Q: The target is a Prismane/CO dehydrogenase family protein from bacteria.

Target sequence: MHEGCSGSFQDGKQIVEKLRMMGFSNQTMPIPLFITCECGKTFEMVTFEDRCENCGMVYGVTPCHAFDPINVMAAGINYK

Starting nanobody: DVQLVESGGGLVQPGGSLRLSCAASGRTVSTYVMGWFRQAPGKAREFVVAITSDGTTIDAVSLEGRFTISRDNAKNTVYLQINSLRPEDTAVYYCASLKPGYAVSALERGYGLYWGQGTLVTVSS

Here is the predicted structure of the unmutated complex.
Amino acid sequence: MHEGCSGSFQDGKQIVEKLRMMGFSNQTMPIPLFITCECGKTFEMVTFEDRCENCGMVYGVTPCHAFDPINVMAAGINYK
Amino acid sequence: DVQLVESGGGLVQPGGSLRLSCAASGRTVSTYVMGWFRQAPGKAREFVVAITSDGTTIDAVSLEGRFTISRDNAKNTVYLQINSLRPEDTAVYYCASLKPGYAVSALERGYGLYWGQGTLVTVSS
């Protein structure tokens, strides 16, 4: 069972909204992920919701999938 | 809809060079991640190179720098320059672009992409 995790999210907006609703967005991941943003900058993603400091793209990953950068999804630049 | 149309493939001699083109529509090449893949006969499609919106390139390590991506924003076109061609470079080359909502790591693994139909490059004497 994927408690706090999703195998059916279609994009990063859905993931980020779920993280915010569950209160996970600012929680530190057990292992940080190195993410290459669409803008070209690589940053260390340390919380389940994080953002590229260069362009403001908001990223999210569910806790069950936070072991692999391929599971990180983009929600949009400055997604609120 | 996004359309990616590759061109420039053909028969080339070993040691030669070739430039492939990918004309994009429905998507601005300067603002989205664009990339190239190839599929040799009997093999899985493999990542070659990509370019991000700020111009940073991501190269497949095994290709020894013989493949260079560039773009012409005015023509909304992405290029693949292939140098020092070898027979093992014979493949169908595909242009690709990362779908909204996917991370660049998905591109390198071949997920979350819009695809062109491909252009054949044959390297033979």
């Amino acid at each position: 069972m994927h408690e706090g995790c999703s195998g059916s999210f279609q994009d990063g907006k859905q993931i980020v909204e779920k993280l915010r609703m569950m209160g996970f967005s600012n929680q530190t991941m057990p292992i940080p992920l190195f993410i290459t943003c669409e803008c070209g900058k690589t940053f260390e993603m340390v919380t389940f919701e994080d953002r590229c400091e260069n362009c403001g793209m908001v990223y999210g990953v569910t806790p069950c999938h936070a072991f692999d950068p391929i599971n990180v999804m983009a929600a949009g630049i400055n997604y609120k | 809809d996004v359309q990616l149309v590759e061109s420039g493939g053909g028969l080339v001699q070993p040691g030669g060079s070739l430039r492939l083109s990918c004309a994009a529509s429905g998507r601005t090449v300067s603002t989205y991640v664009m990339g190239w893949f190839r599929q040799a006969p009997g093999k899985a499609r493999e990542f070659v190179v990509a370019i991000t919106s700020d111009g940073t390139t991501i190269d497949a390590v095994s290709l020894e720098g013989r493949f260079t991506i560039s773009r012409d924003n005015a023509k909304n076109t992405v290029y693949l320059q292939i140098n020092s061609l070898r027979p093992e470079d014979t493949a169908v080359y595909y242009c690709a672009s990362l779908k909204p909502g996917y991370a660049v790591s998905a591109l390198e693994r071949g997920y979350g992409l819009y695809w062109g139909q491909g252009t054949l490059v044959t390297v033979s004497s």

A: All the structures and binding outcomes discussed here are computed predictions, not measurements.

Q: The first change is Gly101→Phe in the binder's CDR3 loop. The starting design has no reliable pose, so the glycine has no contacts to go on. Is the predicted effect on affinity positive, negative, or null?

A: Negative. The binder still cannot be placed with confidence, so no contact explains the decline.

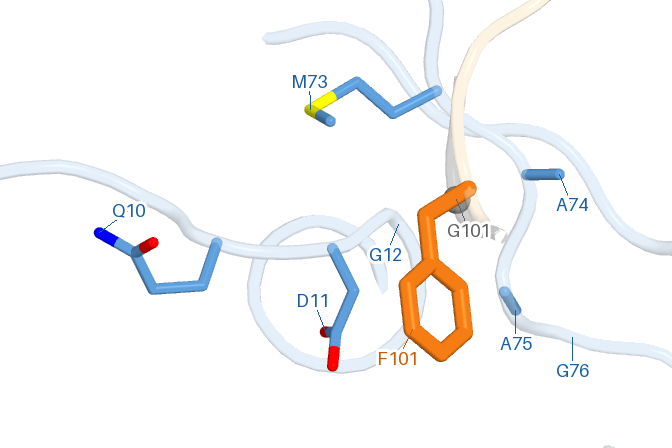
Gly101→Phe is shown with the old side chain in gray, the new one in orange, and target residues, including Gln10, Met73 and Ala74, in blue. Each close-up shows one of several predicted models, with close polar atoms joined by dashes; the discussion ignores those that don't recur across predictions.

Q: Binder Val104, also in CDR3, likewise has no established contacts. Is predicted binding better after Val104→Tyr, or not?

A: No, it's worse than the start, and the pose remains uncertain. Valine stays.

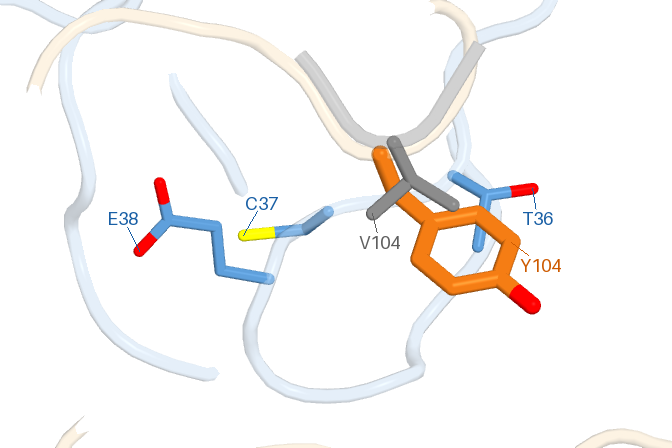
Val104→Tyr appears beside target Thr36, Cys37 and Glu38.

Q: Back at binder Gly101, still without a known partner, how would you classify the effect of Gly101→Arg on modelled binding: increased, decreased, or unchanged?

A: Decreased. A long, charged side chain settles the pose no better than an aromatic one, and the starting design remains the best design so far.

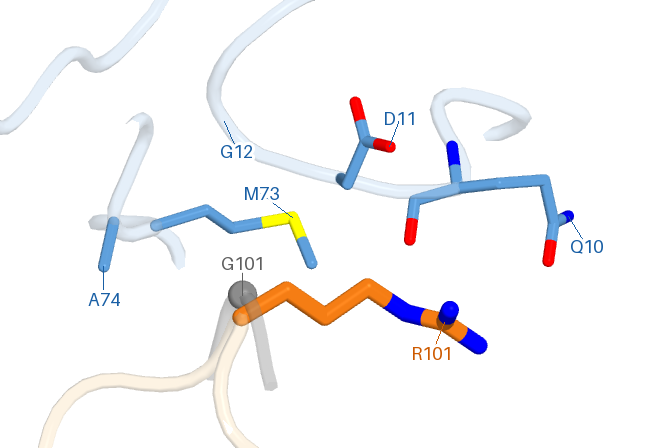
Gly101→Arg is drawn with target Gln10, Asp11, Met73 and Ala74.

Q: Ser105→Gln lengthens a polar CDR3 side chain whose contacts are also undefined. What is the expected effect on affinity?

A: Positive, and large. The binder now has a confident pose. Its Gln105 hydrogen-bonds to the backbone of target Phe34 and Thr36 and to the Thr36 side chain, while resting against Ile35, Thr36 and Pro69. Glutamine's amide can both donate and accept hydrogen bonds, and it probably reaches a target strand that serine cannot. This change is carried forward.

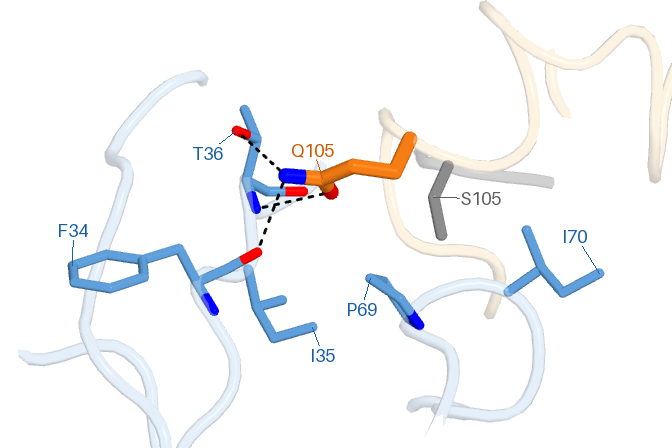
Ser105→Gln is shown among target Phe34, Ile35, Thr36, Pro69 and Ile70.

Q: In that pose, Tyr102 of CDR3 lies against target Met73. Does Tyr102→Asn improve predicted binding, or not?

A: No, it's far worse than the best design so far. Asparagine still touches Met73, but a small polar amide is probably a poor substitute for an aromatic ring against methionine.

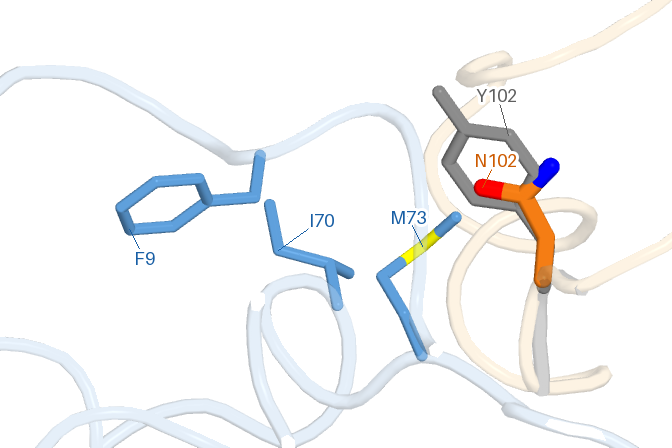
Tyr102→Asn appears with target Phe9, Ile70 and Met73.

Q: Ala106 in CDR3 only grazes target Ile70. With Ala106→Pro, is modelled binding increased, decreased, or unchanged?

A: Greatly decreased. Proline makes fuller contact with Ile70, so the contacts don't account for the loss. Its ring may restrict the loop's backbone unfavorably.

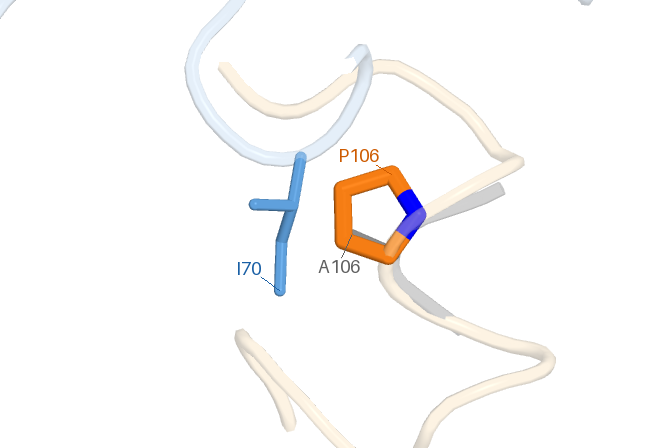
Ala106→Pro is drawn next to target Ile70.

Q: The backbone of binder Gly101 now hydrogen-bonds to target Glu38 and to the backbone of Ala74. Is the computed effect of Gly101→Lys on affinity positive, negative, or null?

A: Strongly negative. Lysine keeps the Ala74 bond, bonds to the backbone of target Gln10, and touches Gln10, Asp11 and Met73, but the Glu38 bond is gone. Since phenylalanine and arginine also do poorly here, the loop may need glycine's small size or flexibility.

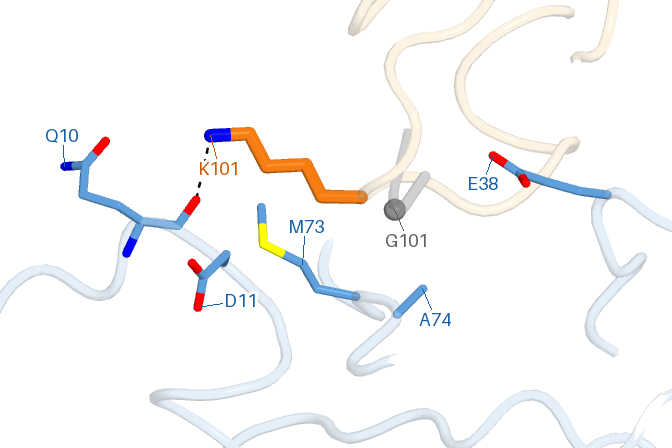
Gly101→Lys is shown with target Gln10, Asp11, Glu38, Met73 and Ala74.

Q: Over in CDR2, Thr56 just brushes target Gly40. Is binding expected to be better after Thr56→Ile, or not?

A: Better, yes. Isoleucine settles against Gly40, and binder Asp54 gains a hydrogen bond to target Asn54. A larger nonpolar side chain plausibly covers the exposed glycine backbone more fully. Ile56 joins Gln105 in the best design so far.

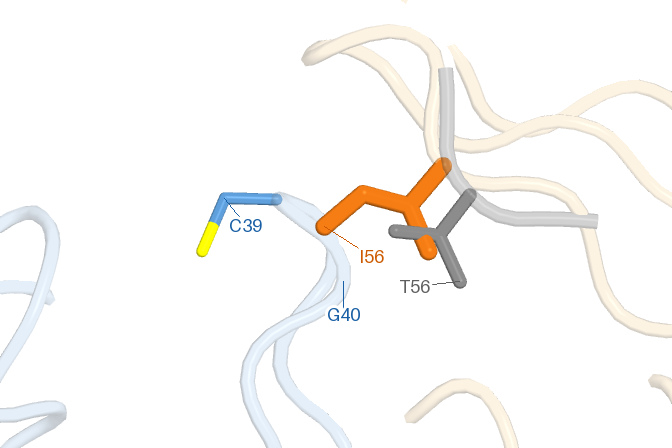
Thr56→Ile appears beside target Cys39 and Gly40.

Q: Pro100 in CDR3 makes only glancing contact with target Glu38 and Met73. How would you classify predicted binding after Pro100→Glu?

A: Essentially unchanged. Glutamate touches the same residues just as lightly, which suggests this side chain contributes little. Proline stays.

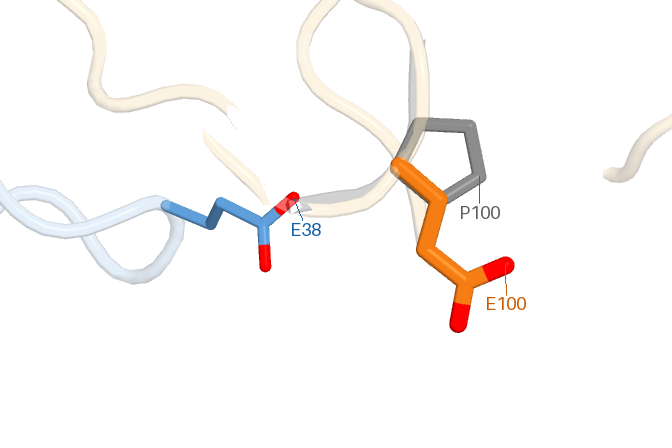
Pro100→Glu is drawn near target Glu38.

Q: Val33 in CDR1 rests against target Glu38. Is the modelled effect of Val33→Ala on affinity positive, negative, or null?

A: Negative, by a wide margin. Alanine has no consistent contact with the target. Valine's extra methyl groups seem necessary to reach Glu38, whose side chain offers a hydrocarbon stretch as well as a charge.

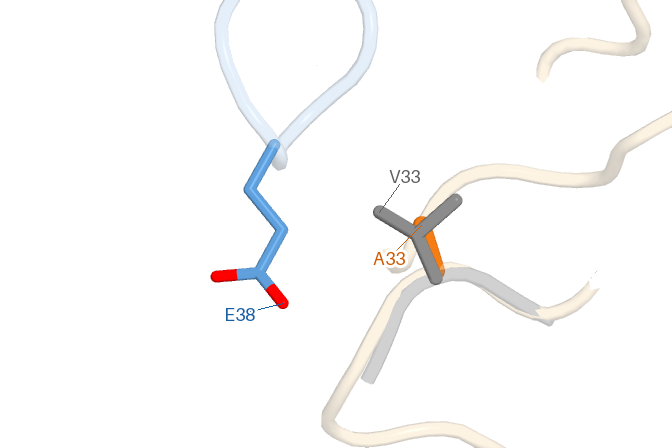
Val33→Ala is shown with target Glu38.

Q: Thr52 in CDR2 hydrogen-bonds to the backbone of target Cys39 and sits against Cys39 and Gly40. Is predicted binding better after Thr52→Val, or not?

A: No, it's much worse. Valine keeps only the Gly40 contact. Binder Ser53 also loses its backbone pairing with target Glu38, and binder Asp54 loses its packing against target Cys39 and its bond to target Asn54. Valine has nearly threonine's shape, so the missing hydroxyl is probably what anchors this loop.

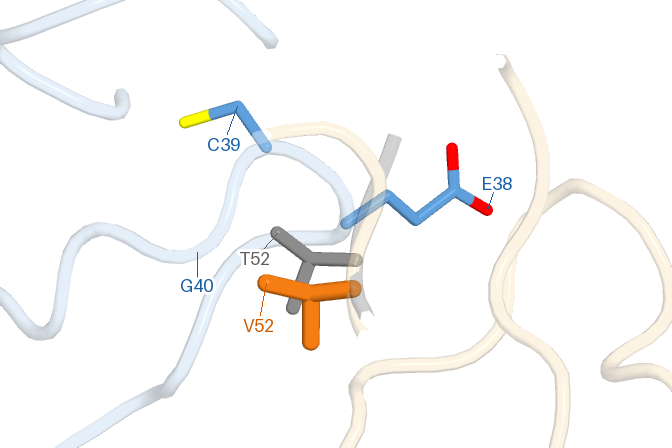
Thr52→Val appears with target Glu38, Cys39 and Gly40.

Q: Binder Ser53 hydrogen-bonds to the backbone of target Glu38 through both its own backbone and its side chain. Does Ser53→Asn leave computed binding increased, decreased, or unchanged?

A: Sharply decreased. This variant has no dependable pose, so there are no new contacts from which to read a cause.

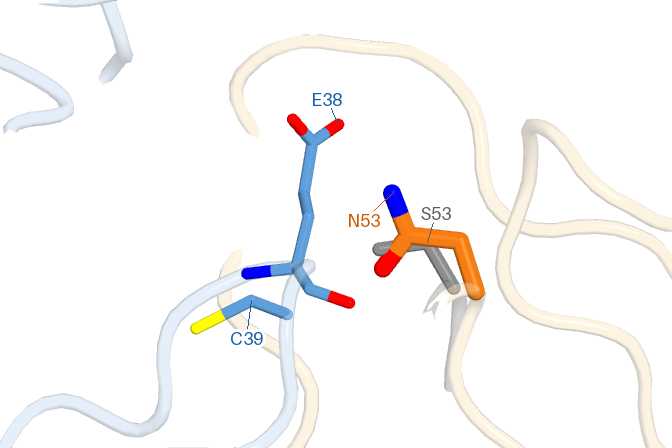
Ser53→Asn is overlaid on the earlier design's pose, beside target Glu38 and Cys39.

Q: Binder Val104 now pairs backbone to backbone with target Thr36 and lies against it. What is the predicted effect on affinity of Val104→Tyr in this setting?

A: Very negative. Tyrosine still touches Thr36, but the backbone pairing disappears. So do the bonds from binder Gly101 to target Glu38 and from binder Gln105 to the target backbone. New contacts of binder Leu98 with target Glu38 and binder Ala103 with target Val72 do not compensate. The bulky ring likely shifts CDR3 out of line with the strand.

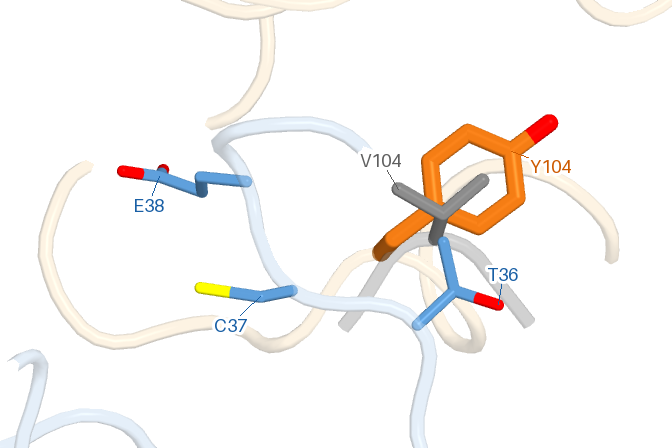
Val104→Tyr is drawn with target Thr36, Cys37 and Glu38.

Q: Binder Gln105 hydrogen-bonds to target Phe34 and Thr36 and also contacts Ile35 and Pro69. Is modelled binding better after Gln105→Leu, or not?

A: No, it's far worse. Leucine leans on target Pro69 and Ile70 but cannot make the amide's hydrogen bonds, and binder Gly101 loses its bond to target Glu38. Taken with the original serine, this suggests the position needs both reach and polarity.

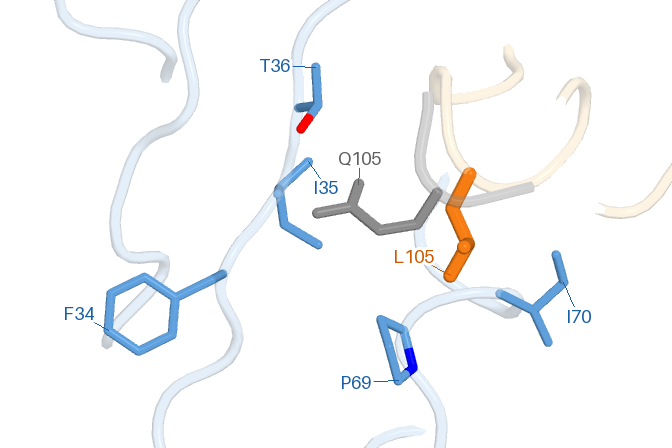
Gln105→Leu is shown among target Phe34, Ile35, Thr36, Pro69 and Ile70.

Q: Thr31 in CDR1 has no lasting contact with the target. After Thr31→Ser, is expected binding increased, decreased, or unchanged?

A: About unchanged. Serine makes no lasting contact either, as suits a position outside the interface. Threonine is retained.

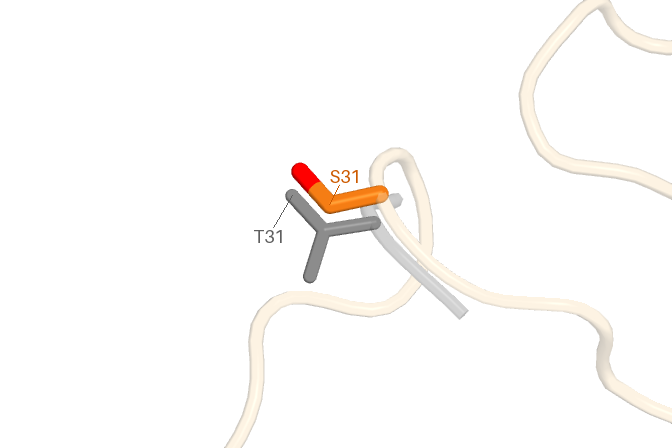
Thr31→Ser is shown with no target residue close enough to draw.

Q: Ser53→Leu returns to the CDR2 serine that bonds to the backbone of target Glu38. Is the predicted effect on affinity positive, negative, or null?

A: Positive, and the change is kept. Leucine gives up the side-chain hydrogen bond but preserves the backbone pairing and packs against Glu38. That packing apparently outweighs the lost hydroxyl. Asparagine is similar in size, so its poor showing may reflect its polarity more than its bulk.

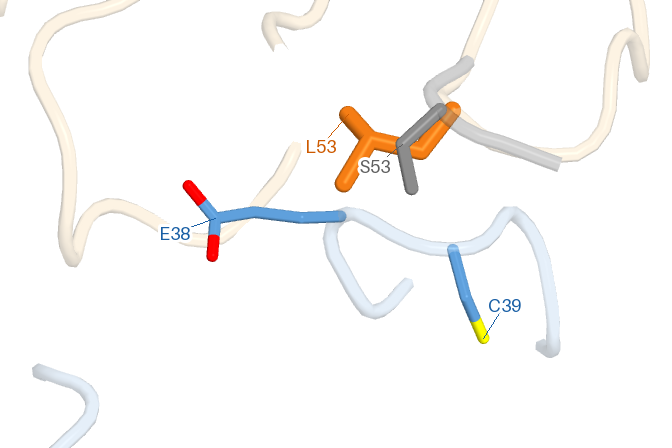
Ser53→Leu appears beside target Glu38 and Cys39.

Q: Which design is best overall?

A: The one with Ser53→Leu + Thr56→Ile + Ser105→Gln. It is predicted to bind far better than the start, with a confidently modelled interface.

Its sequence is: DVQLVESGGGLVQPGGSLRLSCAASGRTVSTYVMGWFRQAPGKAREFVVAITLDGITIDAVSLEGRFTISRDNAKNTVYLQINSLRPEDTAVYYCASLKPGYAVQALERGYGLYWGQGTLVTVSS

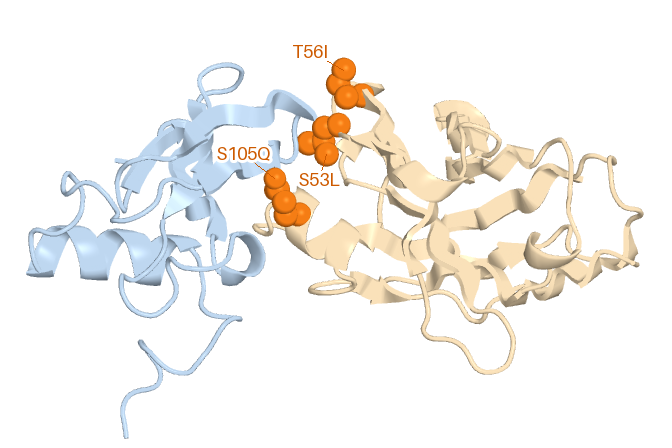
The whole final complex shows the target in pale blue and the binder in pale orange, with the side chains that differ from the start as orange spheres.

Q: What does this target want from a binder?

A: The predictions favor hydrogen bonds to the target backbone between Phe34 and Gly40, supported by close packing. In CDR3, that means glutamine at 105 to reach the strand, a compact valine at 104 alongside target Thr36, and glycine at 101, whose backbone links target Glu38 and Ala74. The binder's aromatic Tyr102 covers target Met73. Its Ala106, Arg109 and Tyr111 gather around target Ile70, and Arg109 forms a salt bridge with target Asp68, though no variant tests 109 or 111.

In CDR2, they favor the hydroxyl of Thr52 and nonpolar side chains at 53 and 56, against target Glu38 and Gly40 respectively. Binder Asp54, also untested, engages target Cys39 and Asn54, while Val33 in CDR1 supplies enough bulk to meet target Glu38.

Binder positions 31 and 100 tolerate the changes tried, without benefit. The predictions disfavor large side chains at 101 and 104, proline at 106, asparagine at 53 or 102, trimming Val33, and removing the hydrogen-bonding groups at 52 and 105. Extra contacts do not pay off in these variants when they come at the cost of backbone hydrogen bonds.